Side-chain swaps in a nanobody modelled against a DUF4157 domain-containing protein

The site on this DUF4157 domain-containing protein poses a problem of mixed chemistry: its helices and loops set greasy and aromatic side chains among polar and charged ones. A binder must cover the former without stranding the latter away from water or a partner. All structures and outcomes here are model predictions, not experimental results.

Target sequence, possibly one domain of the protein: MKIVQNKLIPPKGFIAITLFGVVFARKELNETSKNHEAIHVKQGNEMLWVFFYLWYCIEWLIRLIQYRDKMLAYYNISFEREAYINQLDDEYLIKRKLFSWIKYL

Starting nanobody: EVQLVESGGGLVQAGGSLRLFCAASGFPFKYFYMAWLRQAPGKRREWVALILNEGLASYADSVKDRFTISRDNAKNTVSLQMNSLKPEDTAIYFCARIRDTELDLWGQGTQVTVSS

This is the structural model for those sequences.
């Protein structure tokens, strides 16, 4: 996983964003944040990134209708569920199987 | 006042069961993920269980199939059911709030002691 520490990306108010397999961070990430973003890199790579973003947007809209709450919608996107629930397990990426995000739908 | 208060710890014999509780106050509980962690004497603090705001849970391998984390968003509580307890489970157990990727609020902890 490639991490680019900088002062421009992501926008102010955010700590890090993953874009096409590269993590852009405004400050040094702790181990939990690194693990969280690395899970998103695995998700993006296996879905060829275009389909990752497409599905992310579709699912966000579905969750927004379901929860009527932007914050709950974000937290309940399957990609985010997988990332958050496994971010404390430092061995998760070693044992993760392809398309594991499907279990979190 | 924002706080987490653990309870339910105590002394139990090996093979026994114990249920820990964590009462949360002062914040919108349903928007936060919660975790239980523990610290044994002479060891670093380790995660035990994590639960998402809608109830999906994960566990450390050492406690999988023996411990169950649950939450009640109406009562602002998190609980940890601990079954088949072993002396190795002896530790101070902490309830923690997860904000994004940080554990930013901790309880005082509750002692669990498992005798052989």
């Amino acid at each position: 996983m490639k991490i680019v520490q900088n002062k421009l990306i992501p926008p102010k108010g955010f700590i890090a964003i993953t874009l096409f397999g590269v993590v852009f961070a405004r400050k040094e990430l702790n181990e939990t944040s690194k693990n969280h973003e690395a899970i998103h890199v695995k998700q993006g790579n296996e879905m060829l990134w275009v389909f990752f973003y497409l599905w992310y947007c579709i699912e966000w809209l579905i969750r927004l209708i379901q929860y009527r709450d932007k914050m709950l919608a974000y937290y309940n996107i399957s990609f985010e569920r997988e990332a958050y629930i496994n971010q404390l397990d430092d061995e998760y990426l070693i044992k993760r199987k392809l398309f594991s995000w499907i279990k979190y739908l | 006042e924002v706080q987490l208060v653990e309870s339910g710890g105590g002394l139990v014999q090996a093979g026994g069961s114990l249920r820990l509780f964590c009462a949360a106050s002062g914040f919108p509980f349903k928007y936060f993920y919660m975790a239980w962690l523990r610290q044994a004497p002479g060891k670093r603090r380790e995660w035990v269980a994590l639960i998402l705001n809608e109830g999906l849970a994960s566990y450390a391998d050492s406690v999988k199939d023996r411990f169950t984390i649950s939450r009640d968003n109406a009562k602002n509580t998190v609980s940890l059911q601990m079954n088949s307890l072993k002396p190795e489970d002896t530790a101070i157990y902490f309830c923690a709030r997860i904000r994004d990727t940080e554990l930013d609020l901790w309880g005082q902890g509750t002692q669990v002691t498992v005798s052989s």

Numbering runs sequentially along each chain, with no antibody scheme. Each design makes swaps in the best binder so far, the incumbent, and is compared with it.

Given tyrosine 31 to aspartate and leucine 103 to glycine, the model expects diminished binding. In CDR1, Tyr31 hydrogen-bonds to target Asp69 and lies against that residue, Met71 and Leu72. Aspartate keeps only Leu72 and may be repelled by the nearby acid. Glycine gives up a faint CDR3 contact with target Leu88.

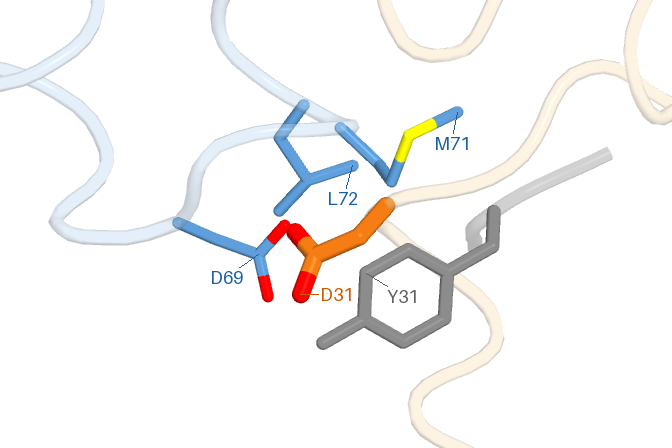
Tyrosine 31 to aspartate, with the old side chain gray, the new one orange, and target Asp69, Met71 and Leu72 blue. These views use one predicted model apiece and draw its polar contacts as dashes; the text counts only contacts that most of the models share.

Under leucine 50 to methionine and threonine 101 to isoleucine, predicted affinity moves downward. Met50, in CDR2, keeps target Ile85 and Leu88 and adds Tyr84. Ile101, in CDR3, reaches target Ile15 and Tyr84 but has no hydroxyl for Ser33, bonding to it only through the backbone. Binder Asp100 also loses its side-chain bond to target Tyr84, so the added packing may not repay the polar losses.

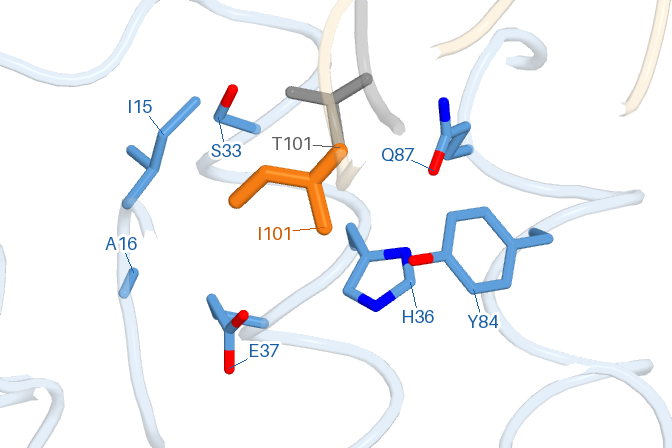
Threonine 101 to isoleucine, with target Ile15, Ser33, His36 and Tyr84.

The model suggests that aspartate 100 to isoleucine and threonine 101 to histidine leave affinity lower than before. Ile100 forfeits hydrogen bonds to target Tyr84 and Gln87 and only grazes its neighbours. His101 forms new ones with target His36, Glu37 and Tyr74, which apparently do not compensate.

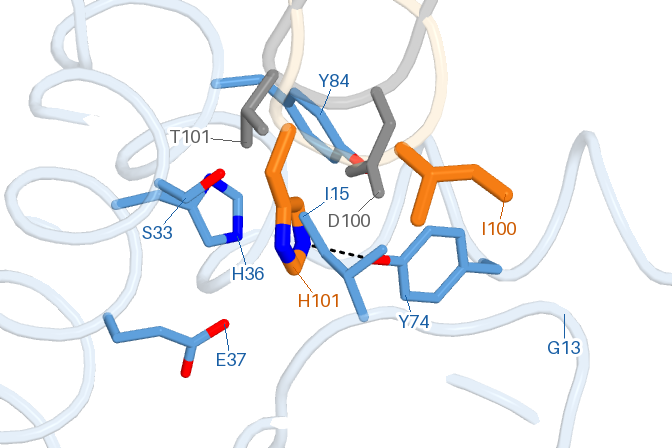
Aspartate 100 to isoleucine and threonine 101 to histidine, with target Ser33, His36, Glu37 and Tyr84.

Carrying leucine 50 to tyrosine and leucine 56 to valine, the binder is predicted to bind far worse than the incumbent. The model cannot place it with confidence. Both CDR2 leucines normally rest on target Ile85, with Leu50 also on Leu88 and Leu56 on Tyr104. Enlarging one and shortening the other may spoil this hydrophobic fit.

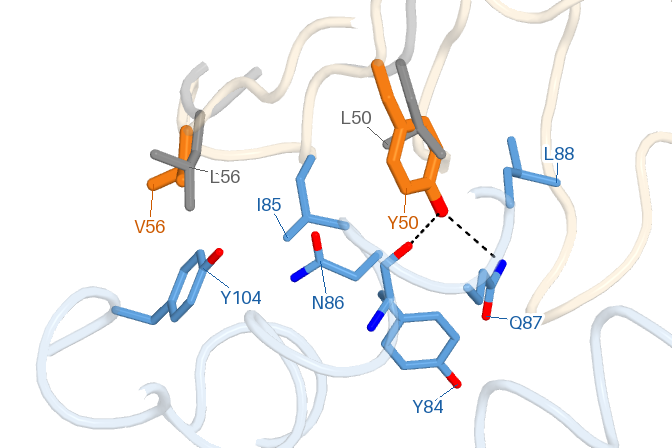
Leucine 50 to tyrosine and leucine 56 to valine, with target Ile85, Leu88 and Tyr104.

Given glycine 55 to glutamate and aspartate 100 to asparagine, the model expects improved binding. CDR2 position 55 has no stable target contact before or after. Asn100 exchanges the bonds to target Tyr84 and Gln87 for packing on Ile15, while binder Ile98 settles on target Tyr84 and Thr101 gains a backbone bond to target Ser33. A neutral amide may be easier to bury than a carboxylate, although neither swap is tested alone. Both carry forward in the new incumbent.

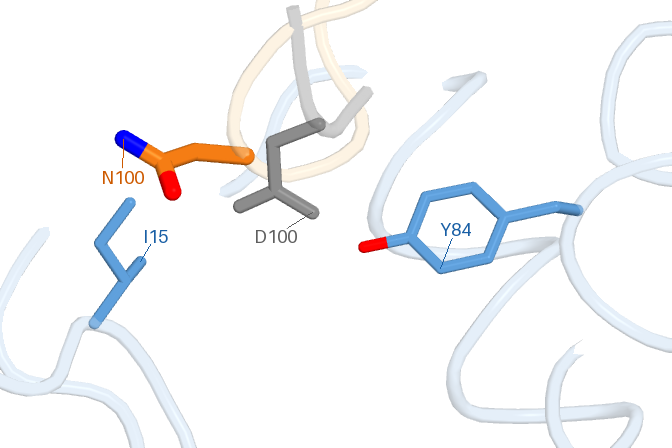
Aspartate 100 to asparagine, with target Ile15 and Tyr84.

Under asparagine 53 to histidine and asparagine 100 to isoleucine, computed affinity falls. CDR2 position 53 merely skims the target near Asn76 in either form. Ile100 recovers a backbone bond to target Gln87 but leaves Ile15, and binder Ile98 and Thr101 both come off target Tyr84. The branched side chain may unsettle CDR3.

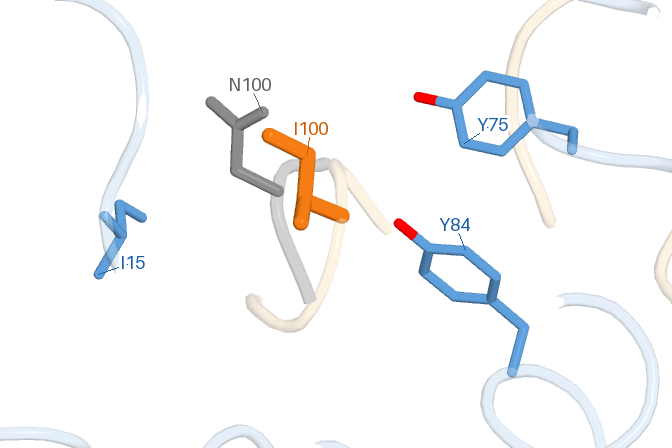
Asparagine 100 to isoleucine, with target Ile15, Tyr75 and Tyr84.

The model suggests that serine 58 to isoleucine and leucine 103 to phenylalanine leave affinity much lower, with no reliable pose. In the incumbent, CDR2 Ser58 hydrogen-bonds to the backbone of target Ile85, and Leu103 rests against target Leu88. Isoleucine cannot supply that side-chain bond, and both swaps add bulk.

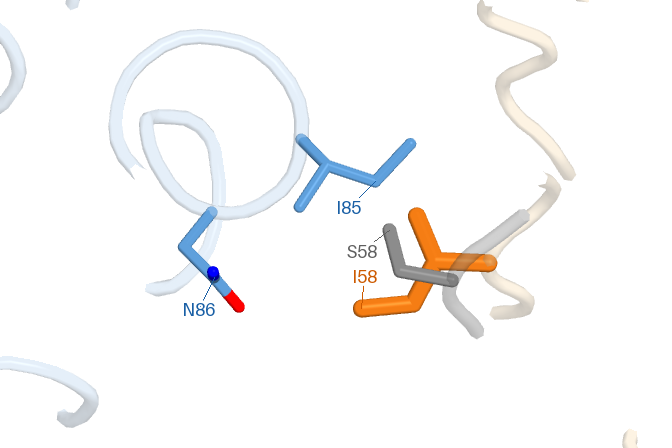
Serine 58 to isoleucine, with target Ile85 and Asn86.

Carrying leucine 56 to isoleucine and serine 58 to valine, the binder is expected to bind far worse than the incumbent. Ile56 retains target Arg81 but loses Ile85 and Tyr104. Val58 still touches target Ile85, without the hydrogen bond. Side chains that branch close to the backbone seem poor substitutes here.

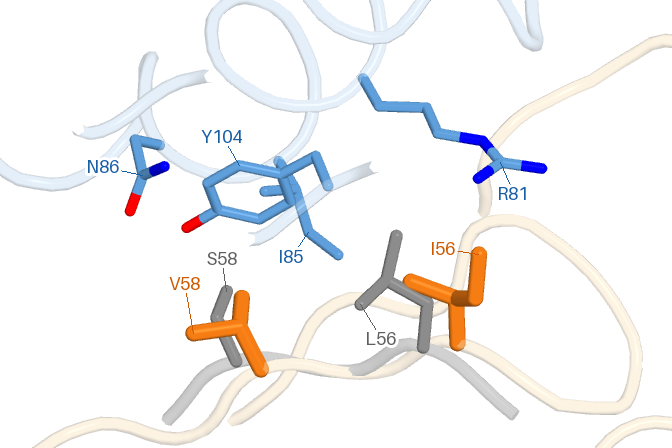
Leucine 56 to isoleucine and serine 58 to valine, with target Arg81, Ile85 and Tyr104.

Given tyrosine 31 to valine and leucine 103 to tryptophan, the model expects weaker binding. Val31 meets target Tyr75 but abandons Asp69, Met71 and Leu72, presumably for want of reach and a hydroxyl. Trp103 keeps target Leu88 without finding another partner, while binder Leu50 loses its hold on that residue.

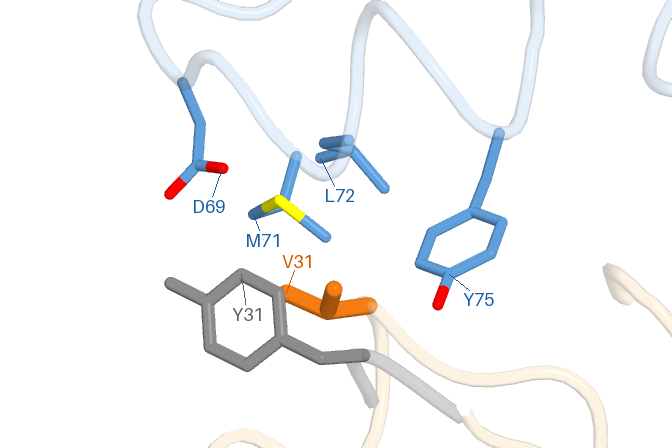
Tyrosine 31 to valine, with target Asp69, Met71, Leu72 and Tyr75.

Under leucine 56 to valine and glutamate 102 to asparagine, predicted affinity declines. The shorter Val56 loses target Tyr104 and only brushes Arg81 and Ile85. In CDR3, neutral Asn102 hydrogen-bonds to target Asn30 but cannot keep the glutamate's salt bridge to Lys27. Either loss could account for the result.

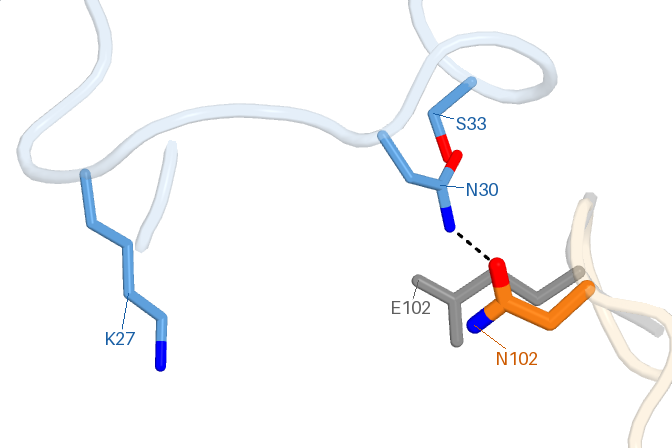
Glutamate 102 to asparagine, with target Lys27, Asn30 and Ser33.

The model suggests that serine 58 to valine and isoleucine 98 to tryptophan leave affinity far below the incumbent's. No dependable complex emerges. Valine again removes the hydroxyl that bonds to target Ile85, and an indole may be too large where CDR3 Ile98 meets target Tyr84.

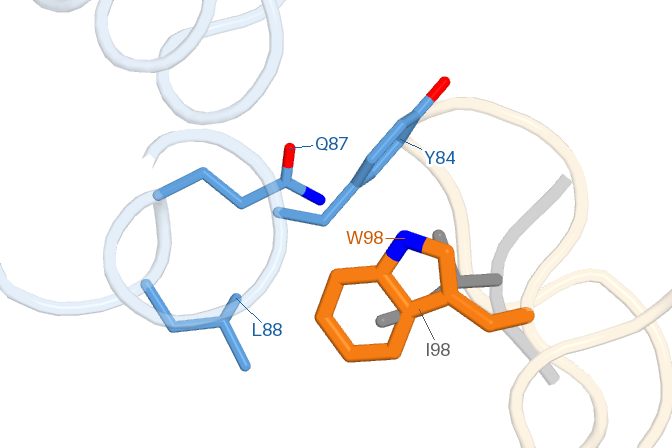
Isoleucine 98 to tryptophan, with target Tyr84, Gln87 and Leu88.

Carrying leucine 56 to tryptophan and asparagine 100 to methionine, the binder is predicted to bind much like the incumbent. Trp56 keeps target Arg81 and Tyr104 and trades Ile85 for Lys103. Met100 moves from target Ile15 to Tyr74 and Tyr75, with a backbone bond to Gln87. Both positions seem able to accommodate long side chains, but neither swap is retained.

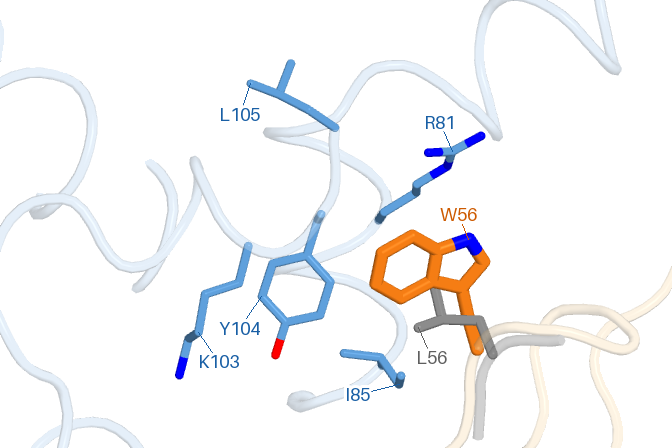
Leucine 56 to tryptophan, with target Arg81, Ile85, Lys103 and Tyr104.

Given leucine 50 to tryptophan and serine 58 to tryptophan, the model expects greatly diminished binding and finds no convincing arrangement. Both original side chains lie against target Ile85. Two indoles probably overcrowd that spot, and the serine hydroxyl is lost as well.

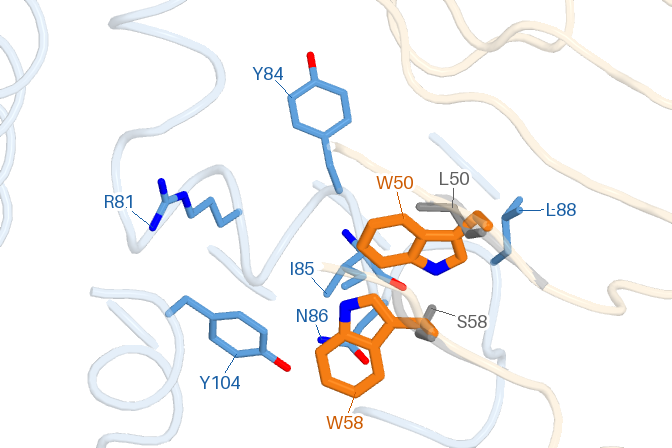
Leucine 50 and serine 58 to tryptophan, laid onto the incumbent's pose, with target Tyr84, Ile85 and Leu88.

Under leucine 52 to isoleucine and leucine 103 to glycine, computed affinity drops steeply. Ile52, in CDR2, keeps target Arg81 and Ile85 but loses Tyr84. Gly103 leaves target Leu88, as does binder Leu50, and Ile98 slips off target Tyr84. Thinner cover over this hydrophobic patch may explain the fall.

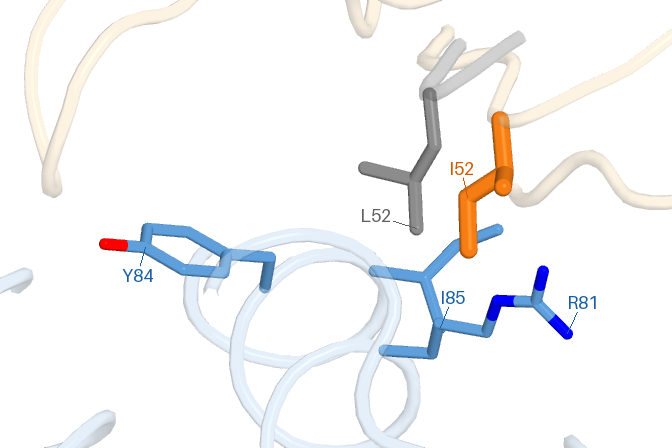
Leucine 52 to isoleucine, with target Arg81, Tyr84 and Ile85.

The model suggests that tyrosine 31 to histidine and glutamate 102 to aspartate leave affinity reduced. The smaller ring of His31 holds only target Leu72, losing Asp69 and Met71. Asp102 keeps its charge, yet bonds to target Asn30 instead of bridging to Lys27. Both replacements appear too short for the original partners.

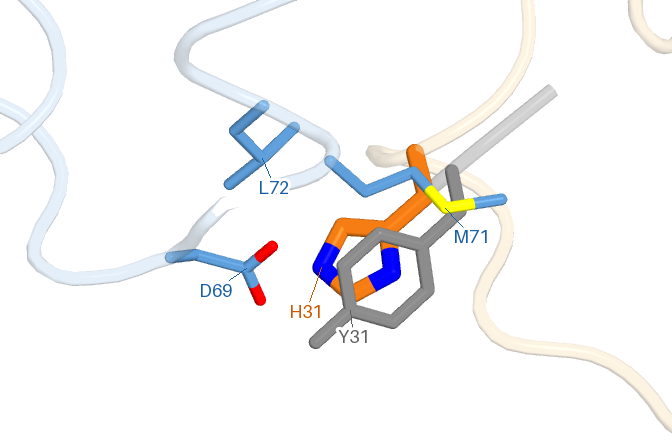
Tyrosine 31 to histidine, with target Asp69, Met71 and Leu72.

Carrying phenylalanine 32 to tyrosine and alanine 57 to leucine, the binder is predicted to bind better than the incumbent. In CDR1, Tyr32 leans on target Tyr75, where phenylalanine has no lasting contact. Leu57, in CDR2, grazes target Ile85 just as alanine does. Binder Tyr33 gains target Ile85 and Ile98 gains Gln87 and Leu88, while binder Leu52 leaves target Arg81 and Ile85. The benefit may reflect this wider repacking and cannot be assigned to one swap. Both pass into the new incumbent.

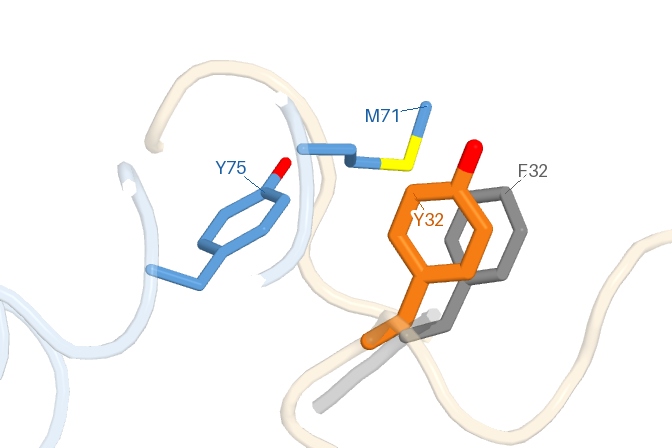
Phenylalanine 32 to tyrosine, with target Met71 and Tyr75.

Given tyrosine 31 to histidine and threonine 101 to valine, the model expects poorer binding. His31 again keeps only target Leu72. Valine, close to threonine in shape, preserves the packing on target Ser33, His36 and Tyr84 but loses the side-chain bond to Ser33. Each swap removes a bonding hydroxyl, and either may matter.

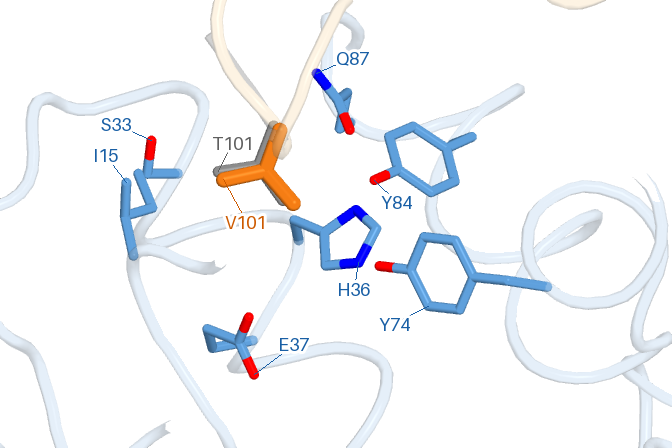
Threonine 101 to valine, with target Ser33, His36, Tyr84 and Gln87.

Under serine 58 to aspartate and threonine 101 to leucine, predicted affinity moves downward. Asp58 sits loosely by target Ile85 and Asn86; a carboxylate cannot donate a hydrogen bond as serine does. Leu101 keeps threonine's packing and backbone bonds but, like valine, offers target Ser33 no hydroxyl.

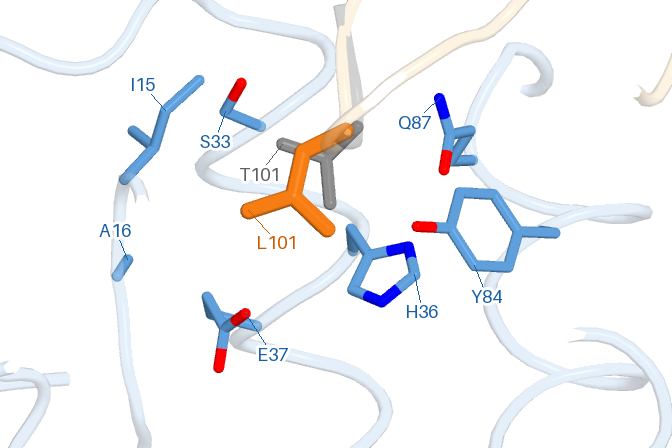
Threonine 101 to leucine, with target Ser33, His36, Tyr84 and Gln87.

The model suggests that alanine 35 to tryptophan and serine 58 to isoleucine leave affinity much lower than before. Trp35, in CDR1, reaches target Ile85 and Leu88, where alanine only brushes Leu88. However, binder Tyr33 loses target Ile85 and Leu50 loses Leu88, as though displaced. Ile58 touches target Ile85 but gives up the hydrogen bond.

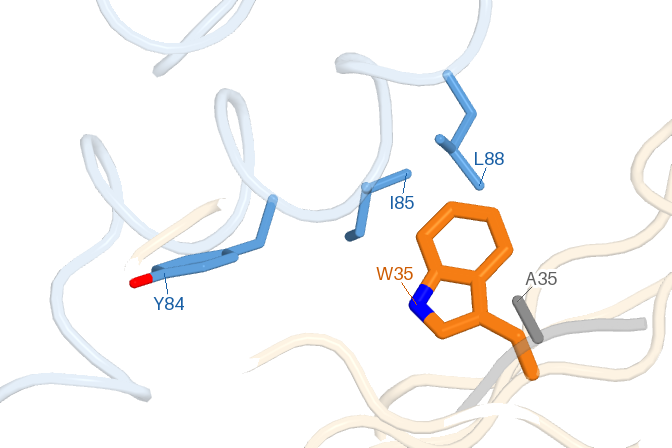
Alanine 35 to tryptophan, with target Tyr84, Ile85 and Leu88.

The best design overall carries phenylalanine 32 to tyrosine, glycine 55 to glutamate, alanine 57 to leucine and aspartate 100 to asparagine. It is predicted to bind far better than the starting nanobody, with moderate confidence in the modelled interface.

Final nanobody: EVQLVESGGGLVQAGGSLRLFCAASGFPFKYYYMAWLRQAPGKRREWVALILNEELLSYADSVKDRFTISRDNAKNTVSLQMNSLKPEDTAIYFCARIRNTELDLWGQGTQVTVSS

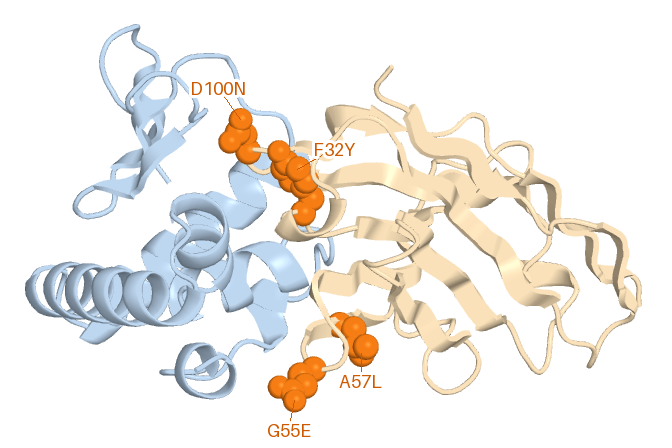
The final complex, with the target pale blue, the binder pale orange and side chains that differ from the start as orange spheres.

Because the swaps come in pairs, preferences at single positions remain inferences. The predictions favor closely fitted hydrophobic cover of target Tyr84, Ile85 and Leu88, supplied by binder Tyr33, framework Trp47, Leu50, Leu56, Ile98 and Leu103. They also favor aromatic CDR1 residues, with Tyr31 spanning target Asp69, Met71 and Leu72, and Tyr32 and Tyr33 on target Tyr75.

Among the binder's polar positions, the model prefers small hydroxyl side chains at 58 and 101, bonding to the target's Ile85 backbone and Ser33 respectively. Glu102 has the length and charge for target Lys27, and neutral Asn100 lies on target Ile15 while bonding to the backbone of Gly13.

The predictions argue against replacing binder Tyr31, Ser58 or Thr101, since every design that does so fares worse. They also discourage large rings at binder positions 35, 50 and 98, valine or isoleucine at 56, isoleucine at 100 and glycine at 103. Added bulk is tolerated at 56 and 100, but the model favors no design that gives up the existing hydroxyl bonds for extra packing.